The target is a cytosolic protein from Acetobacteraceae. Its site combines helix, strand and loop, with acidic side chains alongside nonpolar ones.

Target sequence: MSDLFSPDGGWCVRILDLSAPEDAALEDRVVEEVSGFLTLMHANAFARRYVRDSLERCRETGMAPADVLAAWSAFGEDAEVVDGGEHGWSSAAEVGVFAREPAKGEDRDWRLLDPRRDTDDDDDDAEEGASSSASAAADDDNGQED

The starting design is a helical minibinder of 91 residues: QSEIEKEVEKLRKKNEELKKKVEKLLESPASREDLEEVFEKKEELFYIRKKLKGILKSEKKPPKIKELLREIRDIKYHLPVVFVRIIKFSQ

A model of the two together, with the target as the first chain:
Amino acid sequence: MSDLFSPDGGWCVRILDLSAPEDAALEDRVVEEVSGFLTLMHANAFARRYVRDSLERCRETGMAPADVLAAWSAFGEDAEVVDGGEHGWSSAAEVGVFAREPAKGEDRDWRLLDPRRDTDDDDDDAEEGASSSASAAADDDNGQED
Amino acid sequence: QSEIEKEVEKLRKKNEELKKKVEKLLESPASREDLEEVFEKKEELFYIRKKLKGILKSEKKPPKIKELLREIRDIKYHLPVVFVRIIKFSQ
Repeated sequence: MSDLFSPDGGWCVRILDLSAPEDAALEDRVVEEVSGFLTLMHANAFARRYVRDSLERCRETGMAPADVLAAWSAFGEDAEVVDGGEHGWSSAAEVGVFAREPAKGEDRDWRLLDPRRDTDDDDDDAEEGASSSASAAADDDNGQED
Repeated sequence: QSEIEKEVEKLRKKNEELKKKVEKLLESPASREDLEEVFEKKEELFYIRKKLKGILKSEKKPPKIKELLREIRDIKYHLPVVFVRIIKFSQ
């Protein structure tokens, strides 16, 4: 039997809002918790891509690596694997490299690793095949309105 | 329920006002005087996100607000550009 049947549902990645005020409670800093990762390696890969994408979203042409890091630290989003211990990926280990080496393609595509992608919405197979953004939730046009 | 839908609409309106102000900062020449406003808008976006997250957690049938949360993130990601312009090229 594998640990995949644990009551906790496997590994969880916590997304943290770095733009939160310094005195914000932890609960308020947490944007969301993504669960359902079957292995620590899967959770680590998701967290890593999420943070790299966040760094790229803070980047503009011409920024020095130190400026990207400063901008990300004040306005970006971090990710950590809950209870990952010494083997859980940590942004502190790699954000300097991410700032120096702009990401492309899969290095920032956390959506392909999101365990919720396949279970939340089977109607719209537009897992966005190719290039897509996270548009899966656009299955309804209610709530728009004049 | 109707009260919750009104709260979401209020937050949507606040977000639209914030979007306009942040875009104005992005289009304007960098000025050190704008640094305080950048952080003020950061806090306002955080507050709206916090409120919407609370609605998602507390409602049995929450209104659809994923696009609004996505918009808030997009608006927030204009602020690092303005921030760097201010601290590197303070005018």

Its second and third helices face the site. All structures and binding effects described here are computed, not measured. Each mutant is compared with the parent sequence, the best design up to that point.

Lys50Asn, Lys53Arg and Pro80Glu together are predicted to be harmless. Asn50 trades a salt bridge with target Asp28 for a backbone hydrogen bond, while Arg53 still bonds to the target backbone, at Val30 and Val31. Glu80 keeps the proline's contact with target Cys58 and Phe75, though the binder shifts.

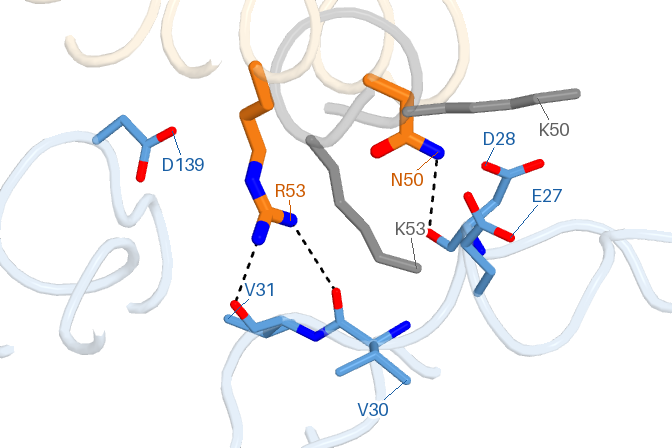
Lys53Arg and Lys50Asn near target Glu27, Asp28, Val30 and Val31, with old side chains gray, new ones orange and target residues blue. Each close-up shows one of several predicted models, with close polar atoms joined by dashes; a bond that most other predictions lack is treated as absent in the text.

With Glu67Met, Lys76Arg and Arg85Ala, the modelled interaction stays about level. Arg76 keeps the lysine's salt bridges to target Asp17 and Glu77 and adds contact with Phe75. Ala85 gives up a bridge to target Glu60, and Met67 only grazes the target. A gain and a loss may cancel.

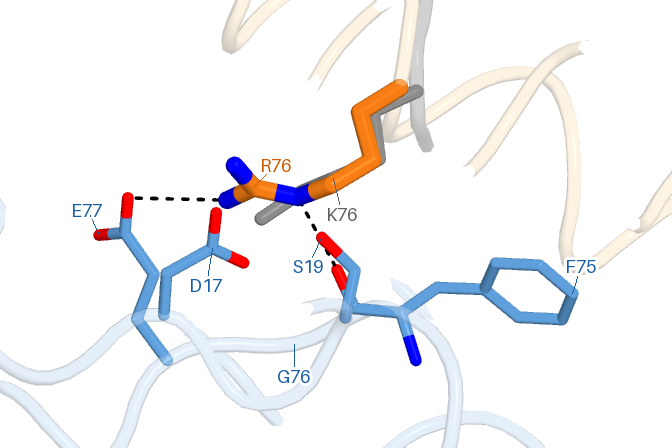
Lys76Arg with target Asp17, Ser19, Phe75 and Glu77.

Lys64Glu, Arg73Tyr and Leu79Ala are predicted to destabilize the complex severely. Uncharged Tyr73 turns to target Arg57, losing the arginine's salt bridge to Glu77 and hydrogen bond to Tyr50. Ala79 still reaches target Phe75 but offers less nonpolar surface. Either could be responsible, whereas binder position 64 makes no lasting contact.

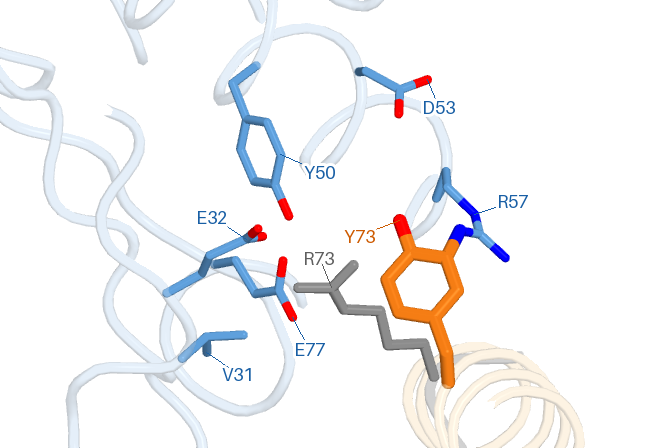
Arg73Tyr with target Glu32, Tyr50, Arg57 and Glu77.

Phe46Gly, Lys53Arg and Leu79Ala are expected to hurt badly, and no reliable bound arrangement emerges. Glycine removes the ring that lay against target Ala20, Pro21 and Asp28, and generally makes helices less stable. Arg53 was tolerated earlier, so suspicion falls on the lost bulk at binder positions 46 and 79.

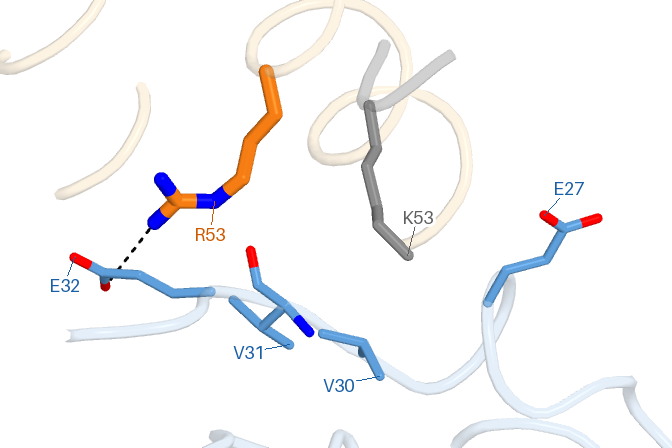
Lys53Arg with target Glu27, Val30, Val31 and Glu32.

The modelled interaction gets stronger with Lys42Arg, Val84Ile and Ile87Leu. Arg42 retains the lysine's contacts with target Ser19, Phe75 and the Ala74 backbone, and Leu87 has no steady partner. The larger Ile84 reaches beyond target Met63 to Asp67 and Ala71, a plausible but unisolated source of the gain. This mutant becomes the parent sequence.

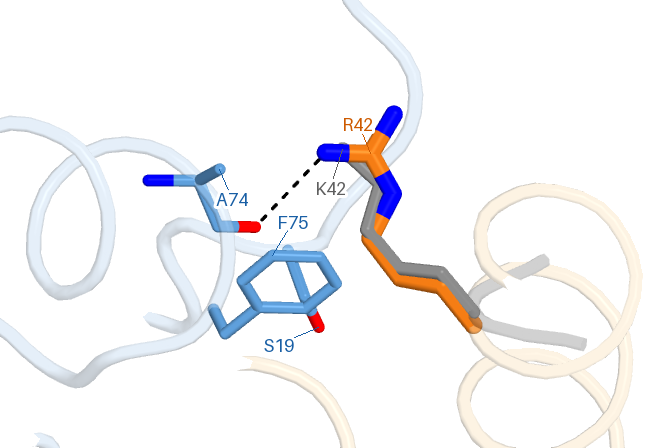
Lys42Arg with target Ser19, Ala74 and Phe75.

Ser58Leu, Phe83Tyr and Ile84Val have little predicted effect. Leu58 stays off the target, Tyr83 keeps a ring against target Ala71 and Phe75, and Val84 loses Ala71. Since valine is tolerated here, Ile84 alone may not explain the previous gain.

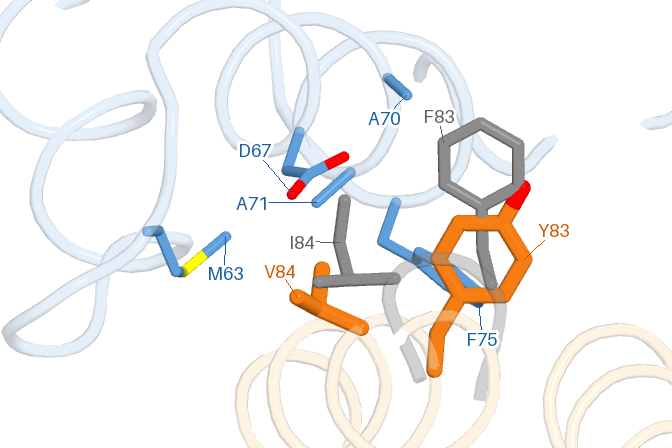
Ile84Val and Phe83Tyr with target Met63, Asp67, Ala71 and Phe75.

Lys76Arg, Pro80Ala and Gln91Asn are predicted to stabilize the complex. Arg76 preserves the bridges to target Asp17 and Glu77 while also lying against Ser19 and Phe75. Ala80 still meets target Cys58 and Phe75, and replacing proline may regularize the binder's third helix. Asn91 merely brushes target Asp67. Arg76 appeared earlier without a net gain, so the credit cannot be assigned, and all three swaps join the parent sequence.

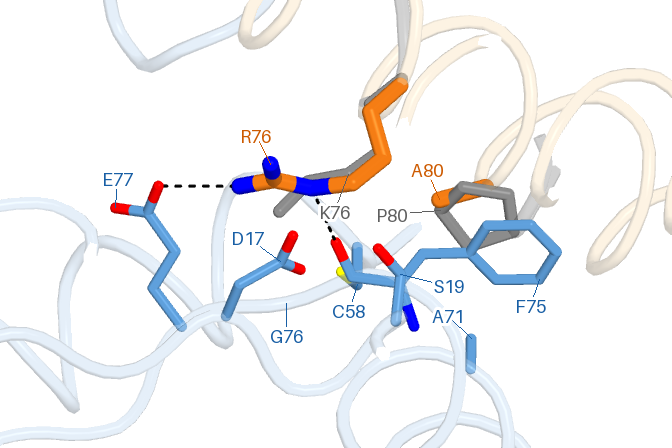
Lys76Arg and Pro80Ala with target Asp17, Cys58, Phe75 and Glu77.

For Lys50Arg, Ala80Arg and Lys88Val, the predicted effect is negative. Arg50 maintains the bridge to target Asp28, and Val88 finds Met63. Arg80 leaves target Cys58 and bonds to the Arg57 backbone. The binder shifts and its Val38 and Phe39 come off target Phe75, perhaps because arginine is too long for the space at position 80.

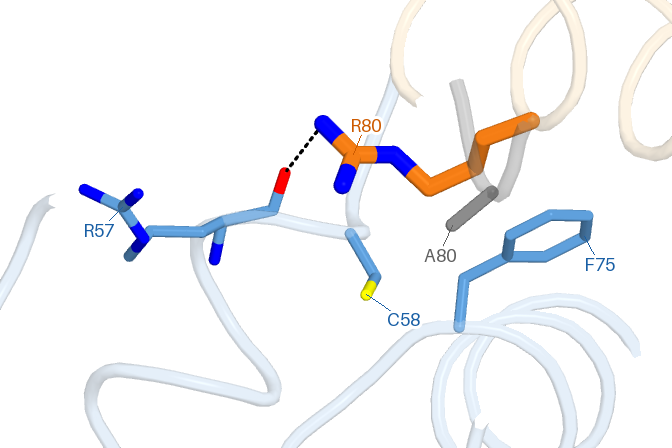
Ala80Arg with target Arg57, Cys58 and Phe75.

Lys50Arg, Asp74Ala and Ala80Arg are predicted to be very harmful. Binder Val38 and Phe39 again leave target Phe75, and Ala74 also forfeits the salt bridge to target Arg57. The steeper drop suggests that this bridge matters, although the preceding mutant also differs at binder position 88.

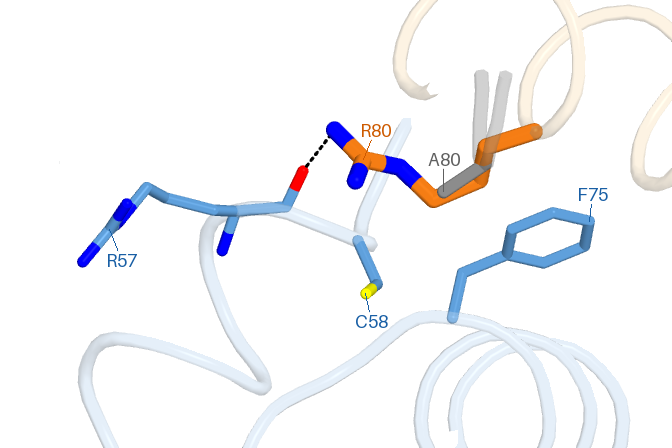
Ala80Arg beside target Arg57, Cys58 and Phe75.

Tyr77Phe, Ala80Met and Ile84Val weaken the modelled interaction. Binder Tyr77 hydrogen-bonded to target Ser54 and nestled among Arg57, Cys58 and Gly76. Lacking the hydroxyl, Phe77 abandons that spot for target Ala138. Met80 keeps the alanine's partners, but its bulk may contribute to the binder's shift. Val84 was tolerated before.

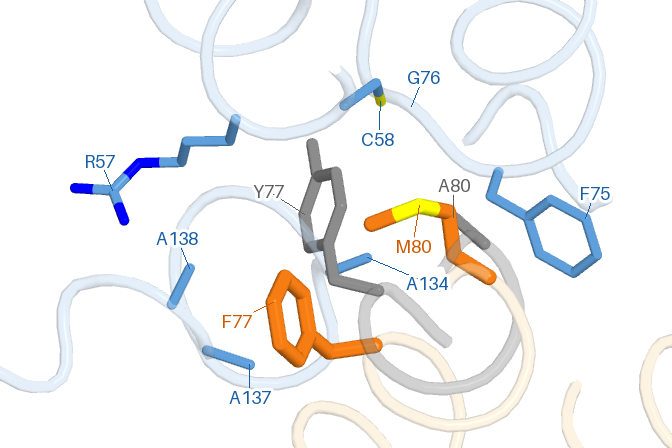
Tyr77Phe and Ala80Met with target Arg57, Cys58, Phe75 and Ala138.

A large destabilization is predicted for Arg42Tyr, Arg76Asn and Ile84Met. Short, neutral Asn76 loses the salt bridges to target Asp17 and Glu77, probably the main cost. Tyr42 also drops the hydrogen bond to the target's Ala74 backbone, while Met84 keeps contact with Met63 and Ala71.

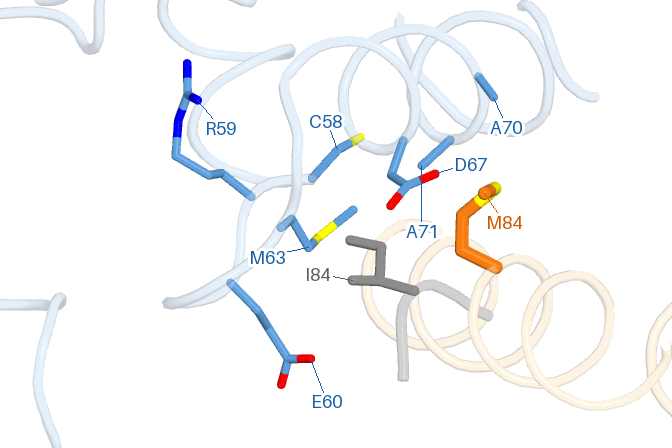
Ile84Met with target Met63, Asp67 and Ala71.

Lys50Tyr, Leu79Tyr and Leu87Lys are expected neither to help nor to hurt. Tyr50 rests against target Asp28 without the lysine's salt bridge, and Lys87 forms a new bridge with target Asp67. Tyr79 stays on target Phe75, consistent with a need for bulk there rather than leucine specifically.

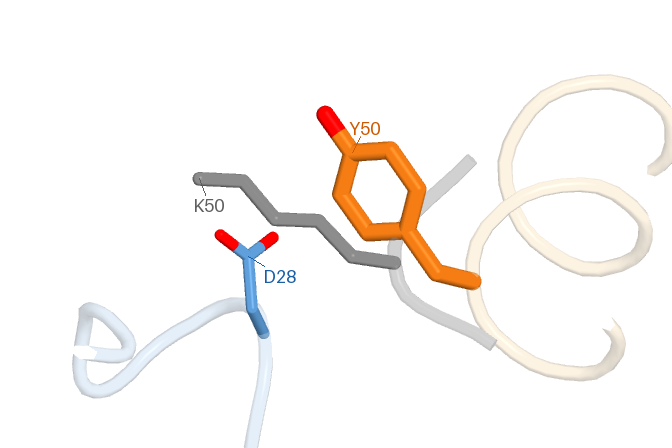
Lys50Tyr with target Asp28.

Glu23Gln, Phe46Tyr and His78Thr leave predicted binding essentially unchanged. Binder positions 23 and 78 have no steady partners. Tyr46 loses target Asp28 but still covers Ala20 and Pro21, so either aromatic ring appears to serve.

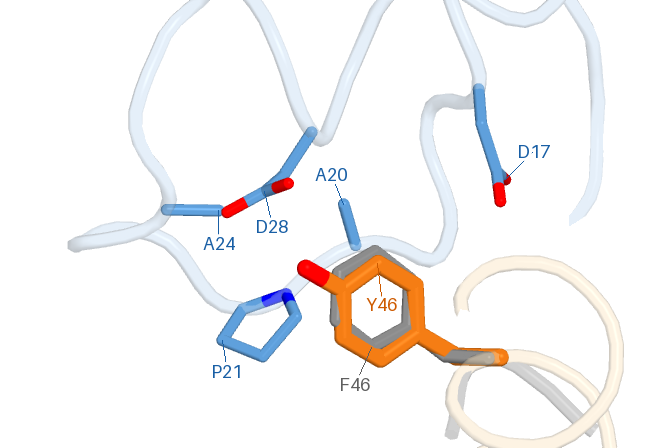
Phe46Tyr with target Ala20, Pro21 and Asp28.

Arg49Trp, Arg76Ile and Tyr77Glu are expected to hurt. Trp49 and Ile76 touch target Val31 and Phe75 respectively, but surrender the arginines' salt bridges to the acidic strand residues. The binder's new Glu77 pairs with target Arg57, while binder Asp74 loses that partner. Nonpolar contact seems a poor substitute for the lost charge pairs.

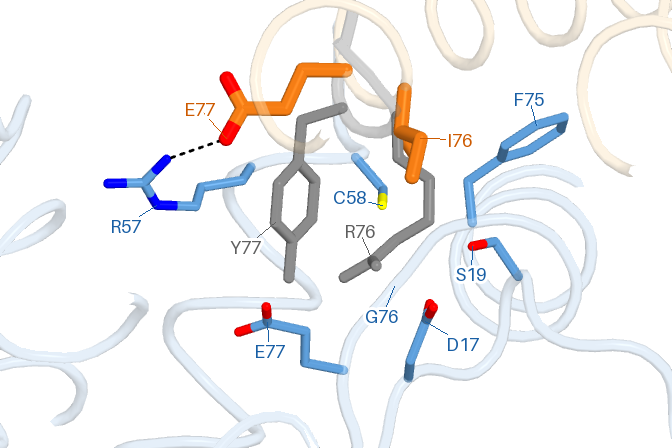
Arg76Ile and Tyr77Glu with target Asp17, Arg57, Phe75 and Glu77.

The swaps Arg70Gln, His78Ser and Phe83Tyr are predicted to be harmless. Binder Arg70 only skimmed target Asp124, and position 78 stays clear of the target. Tyr83 again keeps Ala71 and Phe75 of the target as partners.

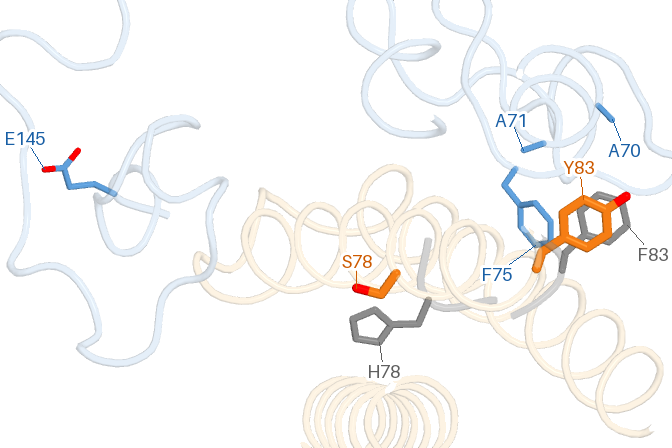
Phe83Tyr and His78Ser with target Ala70, Ala71 and Phe75.

With Phe39Tyr, Arg73Met and Phe83Leu, the modelled interaction gets weaker. Met73 cannot make the arginine's salt bridges to target Glu32 and Glu77. Tyr39 leaves target Phe75, and the smaller Leu83 keeps Phe75 but loses Ala70 and Ala71. The binder shifts, and any of these losses could contribute.

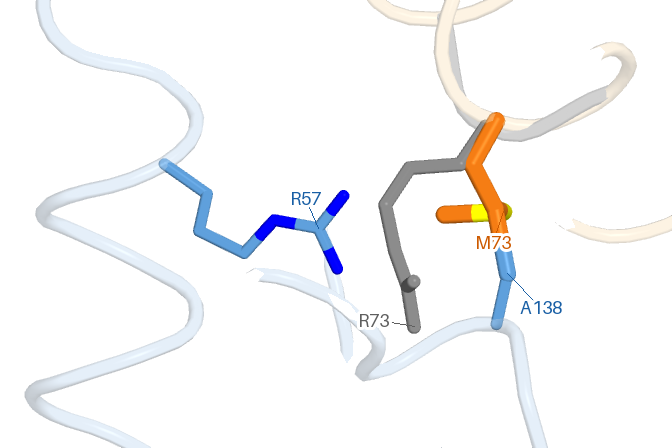
Arg73Met with target Arg57 and Ala138, the old binder overlaid on the new pose.

The best design overall carries Lys42Arg, Lys76Arg, Pro80Ala, Val84Ile, Ile87Leu and Gln91Asn. It is predicted to bind more strongly than the start, with a confidently modelled interface.

Final sequence: QSEIEKEVEKLRKKNEELKKKVEKLLESPASREDLEEVFEKREELFYIRKKLKGILKSEKKPPKIKELLREIRDIRYHLAVVFIRILKFSN

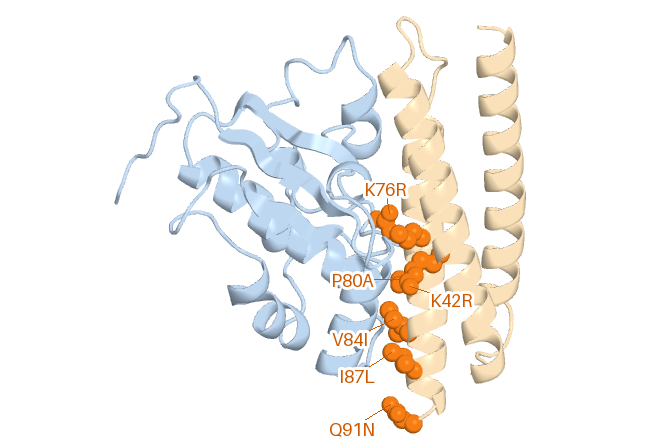
The final complex, with the target pale blue, the binder pale orange and side chains that differ from the start as orange spheres.

Because the swaps came in groups, preferences at single positions remain inferences. The predictions favor a nonpolar cluster around target Phe75, formed by binder Val38 and Phe39, a bulky residue at 79 and an aromatic one at 83. They also favor alanine at binder position 80, isoleucine or valine at 84 against target Met63, and an aromatic ring at 46 over target Ala20 and Pro21.

Around that cluster, they favor long positive side chains at binder positions 49, 73 and 76, facing target Asp17, Glu32 and Glu77, and arginine or lysine at 42 by the target's Ala74 backbone. Binder Asp74 should keep its pairing with target Arg57, and binder Tyr77 its hydrogen bond to target Ser54. Binder positions 50, 78 and 87 appear permissive. The changes to avoid are neutralizing the charges at 49, 73, 74 or 76, shrinking 46 or 79, replacing Tyr77, and putting arginine or methionine at 80.